A nanobody against an EthD domain-containing protein

A binder must cover greasy side chains while finding partners for the polar groups that lie among them. This site on an EthD domain-containing protein from Actinomycetes poses that problem across helix, strand and loop, mixing hydrophobic residues with aspartates and exposed backbone. All structures and binding effects described here are computed, and none is measured.

Target: MARAQLIAYVSPSSPQQEEAFNQWYDEVHIPQVVERIPGVVGGNRFRLATAQLVSAAELPARRYLAVYELDTDDLQSLANRLAEALGDGTLDITDAIDMTDQAPVLHFYEPV

Starting nanobody: QVQLVESGGGLVQAGDSLRLSCAASGRTSGIIRMGWFRQAPGKERERVASILLIIGLPDYADSVKGRFTISRDNAKRTLYLQMNTLKPEDTAVYYCAAKDFSREIYWGQGTQVTVSS

Here is the predicted structure of the unmutated complex.
């Protein structure tokens, strides 16, 4: 069965915070999301590669990507639960993630 | 470490609109939530609206739902409150607030909104 996905484009808050951002994301954030949000079965992270088909001006400003695999029969309920968890202390947050200039962009995709 | 400066308050008549602005400066990278609170004379400060920055999710007090809209211009580091269909009971000092990842809350100086009948 094909799974839905949550795609998150994110940036560290500064170059100086990039190592802390990656460490928090890998060691805290993804594990918490998988453990604490029902229906999230895994997540993987990627960084924008130097190999590209287009010029730098056409690349996304947010250089990091997280892809979560979702197994749920009600995607909107999962989205609502995630939104609550991001705001109520269920998920730890860091000052190493940019929430202003390149704030996170989160979109859900379902199989075609 | 975060400074918040409100502007846009004033005297208006019932039914009018007003837009408040809150400019944020200083160490803003750790702010997780921003919002507007208000305090009328002799009353406790109450939450009006807030926005969870990581996903841009707004939340409103029941008394202002459908009339007020919170938004943010990330490039300008400015929080807005668009207040439509103002009522005399909206009269208050409006405060901008920011909460950081350590749960510390920073407040602006406040801006007066007065709605005459």

Residues are numbered sequentially along each chain, not by an antibody scheme. Every change is made in the binder, and each variant is compared with its parent, the best design so far.

The first variant carries F101→Y in CDR3, where the phenylalanine rests against target D95. Predicted affinity is maintained, and the parent stays. The tyrosine extends to target I93 and T94 as well, but the wider contact brings no evident benefit.

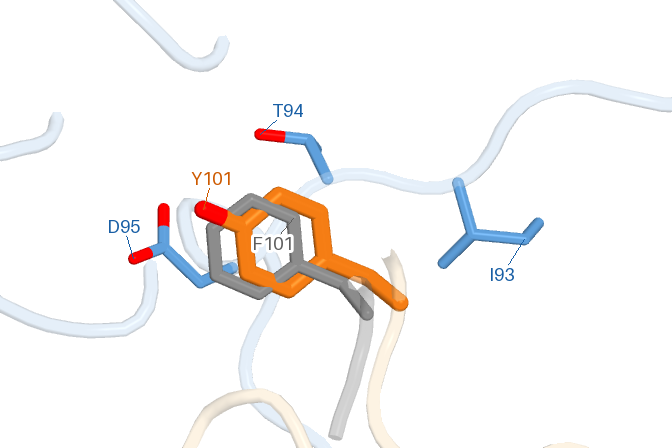
F101→Y beside target I93, T94 and D95, with the old side chain gray, the new one orange and target residues blue. Here and below, any dashes link polar atoms that lie close in one sampled model; the text counts only contacts that most of the models share.

In CDR1, I32 lies against target I93 and M99. Our model suggests that I32→P hinders recognition, and the change is dropped. No reliable binding mode emerges. Proline may fit this hydrophobic pair less well, or may distort the loop.

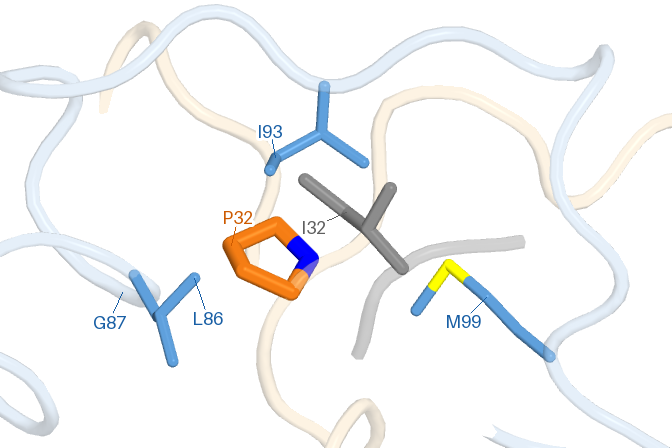
I32→P with target L86, G87, I93 and M99.

I54→F alters a CDR2 residue that touches target L86, M99 and P104. The variant is predicted to gain affinity and becomes the parent. The ring keeps those partners and adds target I93, I97 and L106, apparently filling a hydrophobic hollow that isoleucine only partly occupies.

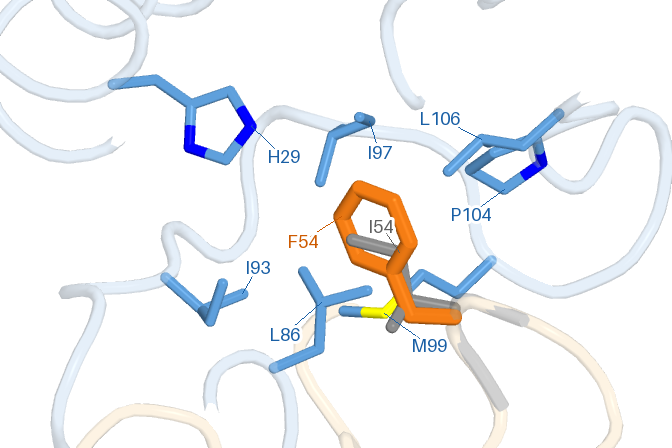
I54→F among target H29, L86, I93, I97, M99, P104 and L106.

Next door, L53→F replaces a leucine that grazes target M99. Computed affinity worsens sharply, and the parent is retained. The complex cannot be modelled with confidence, and the leucine's slight contact does not explain why.

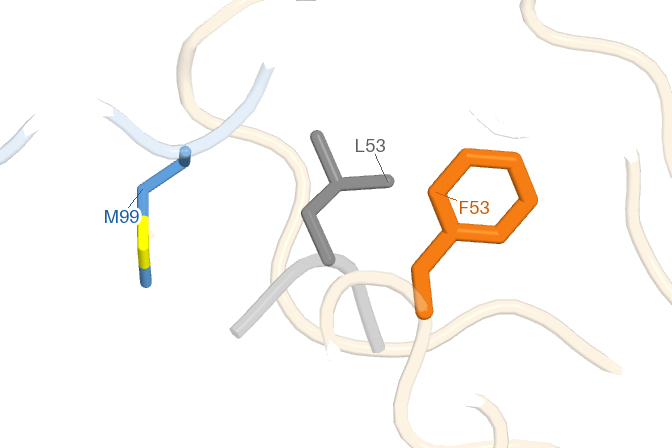
L53→F beside target M99.

I32→F returns to the CDR1 contact with target I93 and M99. The model indicates that it greatly hinders recognition, so isoleucine stays. Again there is no dependable structure. With both proline and phenylalanine faring worse, this position seems to need a particular shape as well as hydrophobicity.

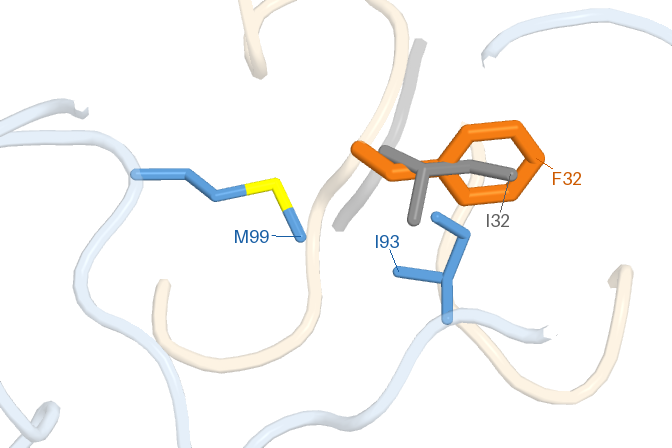
I32→F beside target I93 and M99.

The next variant is I31→M/R33→L/F54→W. In the parent, I31 brushes target M99, R33 brushes target G87, and F54 occupies the hollow. The variant is expected to lose affinity and is set aside. M31 remains peripheral and L33 finds no steady partner. W54 reaches target W24 and H29 but leaves L106, while neighboring contacts rearrange and binder I32 loses target M99. The larger ring may shift the fit, though the other changes could also be responsible.

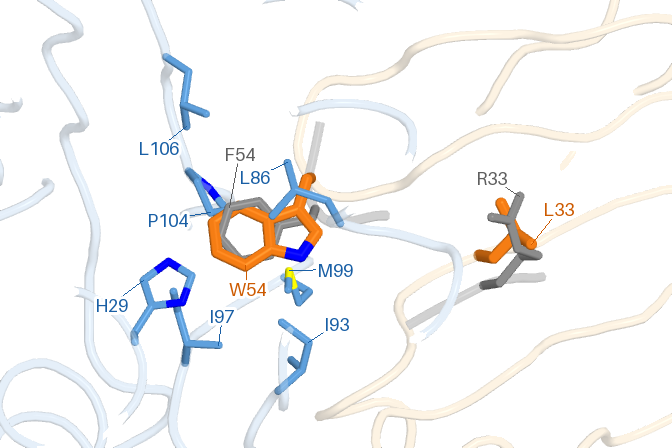
F54→W and R33→L with target H29, L86, I93, I97, M99, P104 and L106.

S29→R/R33→D/F101→Y combines two CDR1 changes with one in CDR3. S29 lightly touches target D95, R33 skims target G87, and F101 meets target T94 and D95. Predicted affinity improves, and all three changes are carried forward. R29 forms a salt bridge with target D95 and lies against S13 and Q17. D33 has no stable contact, and Y101 adds target I93. The charge pair is a plausible cause, since tyrosine alone was neutral earlier, but it is not tested separately.

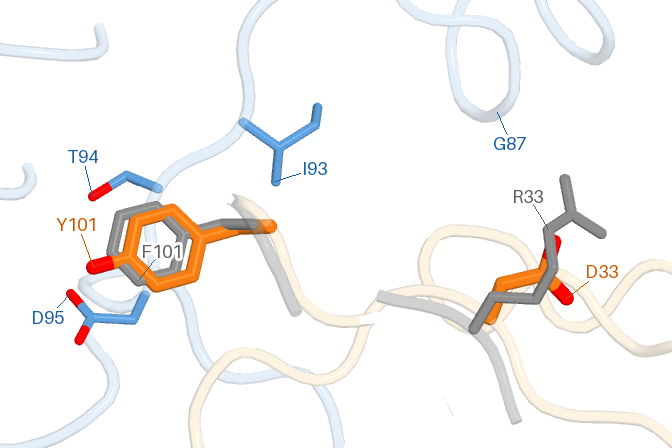
F101→Y and R33→D near target G87, I93, T94 and D95.

I55→W/R103→N changes a CDR2 residue resting on target A83 and a CDR3 residue skirting target G87, D88, G89 and L91. Our model suggests much poorer recognition, and neither change is kept. The binder has no trustworthy placement. Tryptophan may crowd the target's helix, while asparagine gives up reach and positive charge near an aspartate.

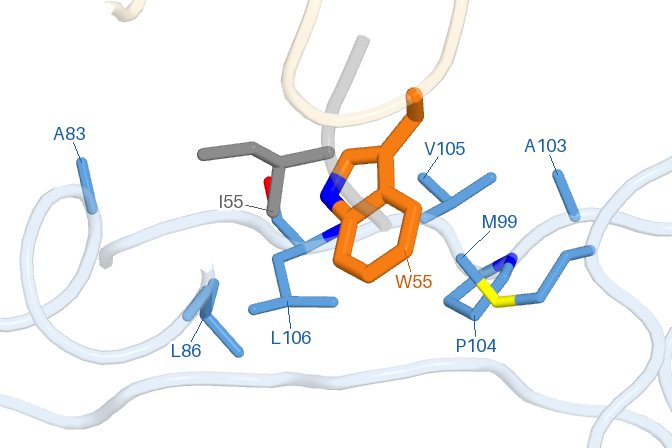
I55→W with target A83, L86, M99, A103, P104, V105 and L106.

R29→K/F54→E alters both the salt bridge to target D95 and the ring in the hollow. The variant suffers a large predicted loss of affinity and is discarded. It yields no convincing complex. Lysine preserves the charge, so the likelier cause is the cost of burying glutamate among hydrophobic side chains.

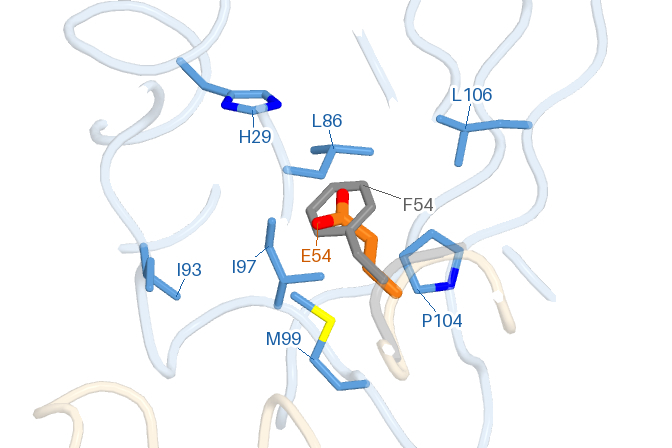
F54→E among target H29, L86, I93, I97, M99, P104 and L106.

In CDR2, L53→F/P58→K replaces the leucine at the edge of target M99 and a proline with no steady target contact. Computed affinity improves, giving a new parent. F53 now packs against target M99 and K58 has no regular partner, while binder R29 loses some packing on target D95. The same L53→F fared very badly before. Removing the proline may let the loop accommodate the ring, or the changes inherited since then may matter.

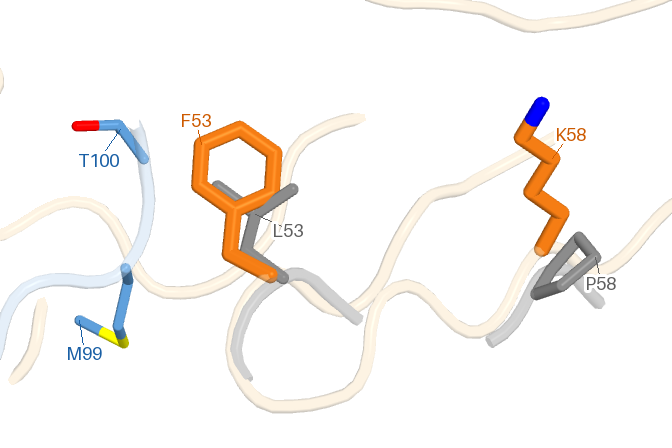
L53→F and P58→K near target M99 and T100.

I55→P/Y101→R replaces the contact with target A83 and the ring lying along target I93, T94 and D95. The model suggests that the pair strongly hinders recognition, and the parent stands. No secure pose is found. Proline could bend CDR2 unfavorably, or arginine could be a poor neighbor for target I93.

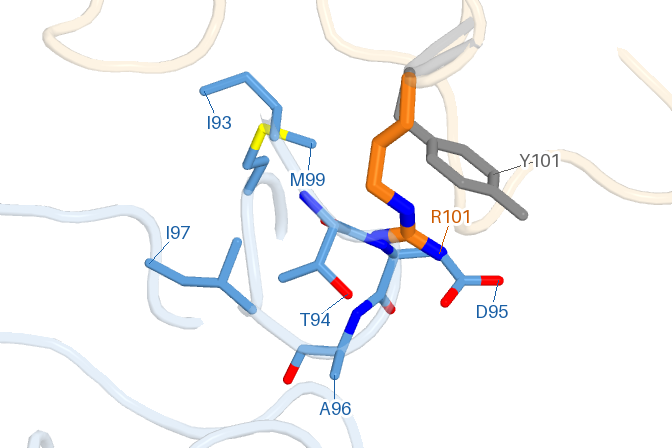
Y101→R, with the variant laid onto the earlier design's pose, near target I93, T94, D95, A96, I97 and M99.

G30→T/R103→K changes a CDR1 glycine that just meets target D95 and M99, and an arginine now hydrogen-bonded to the backbone of target G87. The variant is predicted to lose much affinity and goes no further. T30 makes no lasting contact, K103 only grazes target D88 and G89, and binder Y101 loses target T94. Keeping the charge does not keep the hydrogen bond, although loss of glycine's flexibility may also contribute.

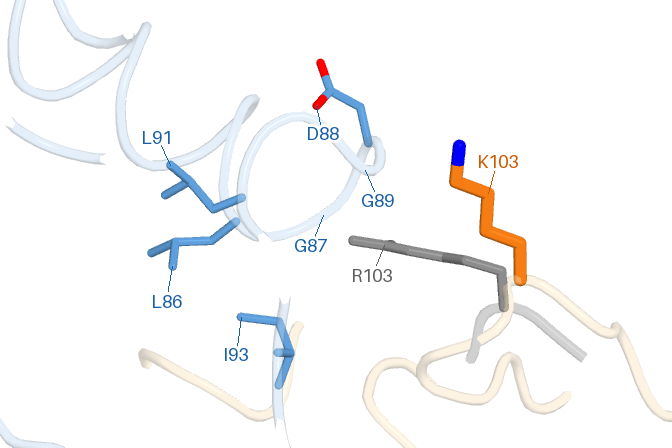
R103→K with target L86, G87, D88, G89, L91 and I93.

G30→D/I55→L revisits the glycine beside target D95 and M99 and the isoleucine on target A83. Modelled affinity falls steeply, and both changes are rejected. The binding geometry is left uncertain. Aspartate could repel target D95, and leucine's different branching could spoil the fit against the helix.

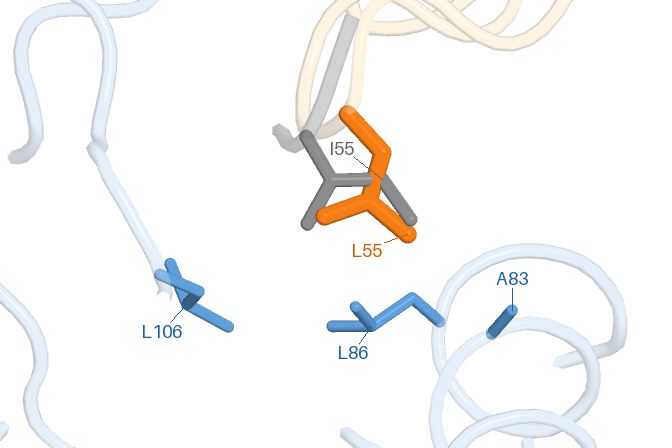
I55→L with target A83, L86 and L106.

In R27→E/G30→A/F53→V, the original R27 and G30 lightly touch target D95, with G30 also near target M99, on which F53 packs. Our model suggests far weaker recognition, so the parent is unchanged. E27 has no steady contact, A30 grazes target D95, and V53 still meets target M99. Binder R77 gains a salt bridge to target D101, but binder R72 loses its hydrogen bond to the M99 backbone and binder L52 loses target G87. Added negative charge or a stiffer CDR1 may displace the binder.

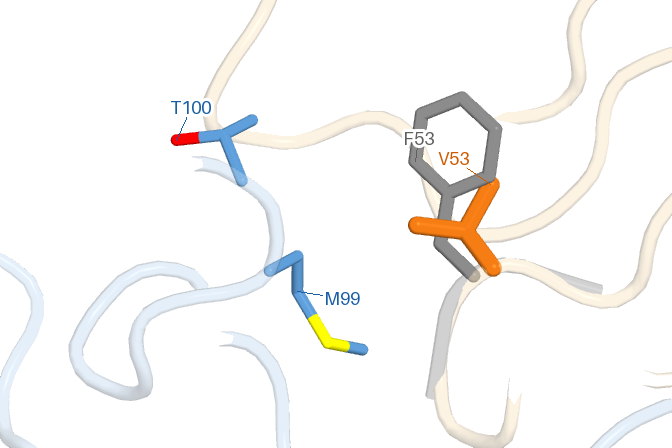
F53→V beside target M99 and T100.

K99→R changes a CDR3 lysine that only just reaches target G87. The variant gains predicted affinity and becomes the parent. R99 hydrogen-bonds to the G87 backbone, while binder I55 gains target L86 and binder F54 releases target L106. The charge is the same, so the benefit probably comes from the guanidinium group's reach and hydrogen-bonding geometry.

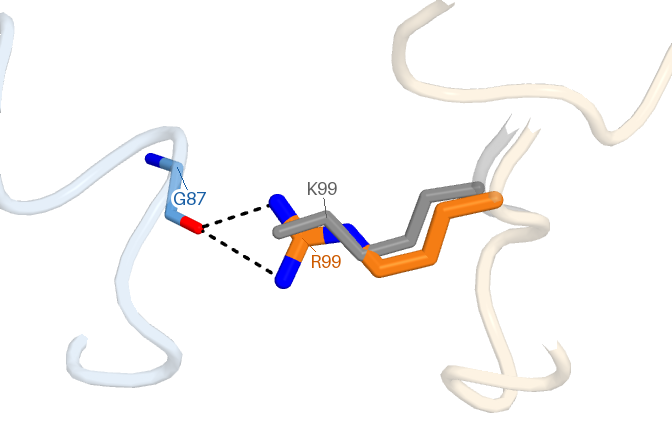
K99→R beside target G87.

Y101→V/S102→R replaces the ring along target I93, T94 and D95 and an adjacent serine without a steady partner. Computed affinity improves, and both changes are kept. V101 retains target I93 and T94 but leaves D95, and R102 makes no consistent contact. These contacts do not explain the gain, though they suggest that position 101 needs no ring.

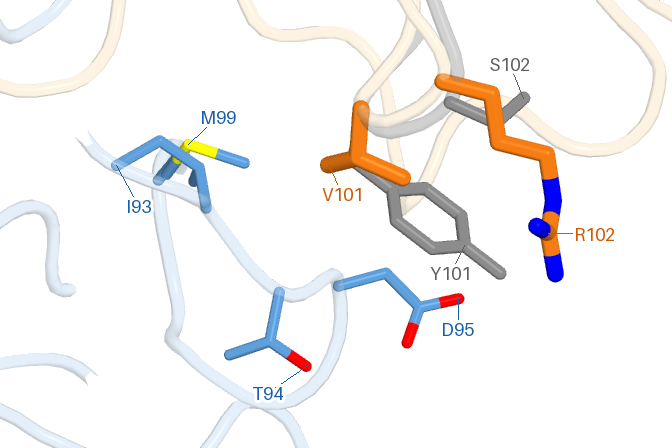
Y101→V and S102→R near target I93, T94, D95 and M99.

This last variant is the best overall, with a confidently modelled interface and far better predicted binding than the start. It carries S29→R/R33→D/L53→F/I54→F/P58→K/K99→R/F101→V/S102→R.

Final nanobody: QVQLVESGGGLVQAGDSLRLSCAASGRTRGIIDMGWFRQAPGKERERVASILFFIGLKDYADSVKGRFTISRDNAKRTLYLQMNTLKPEDTAVYYCAARDVRREIYWGQGTQVTVSS

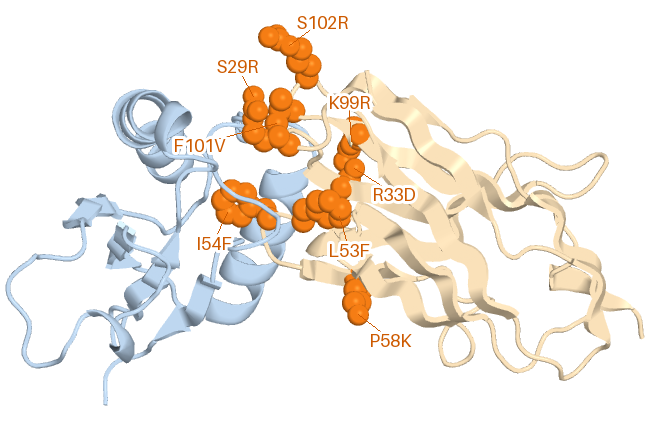
The whole final complex, with the target pale blue, the binder pale orange and side chains that differ from the start as orange spheres.

The predictions favor a closely fitted hydrophobic center. Phenylalanine at binder position 54 fills the hollow formed by target L86, I93, I97, M99 and P104. Aliphatic side chains surround it: binder I32 on target I93 and M99, L52 on L86 and G87, I55 on A83 and L86, and V101 on I93 and T94. At the rim, the predictions favor arginines, with binder R29 pairing with target D95 and binder R99 and R103 bonding to the target's G87 backbone. From the framework, binder R72 and N74 bond to the backbone of target M99 and T100.

The clearest changes to avoid are proline and phenylalanine at binder position 32. Evidence from combined changes also argues against charge or extra bulk at 54, and against replacing G30, I55 or R103. A ring at 53 is favored only in some company, so it needs to be judged together with the rest of the binder.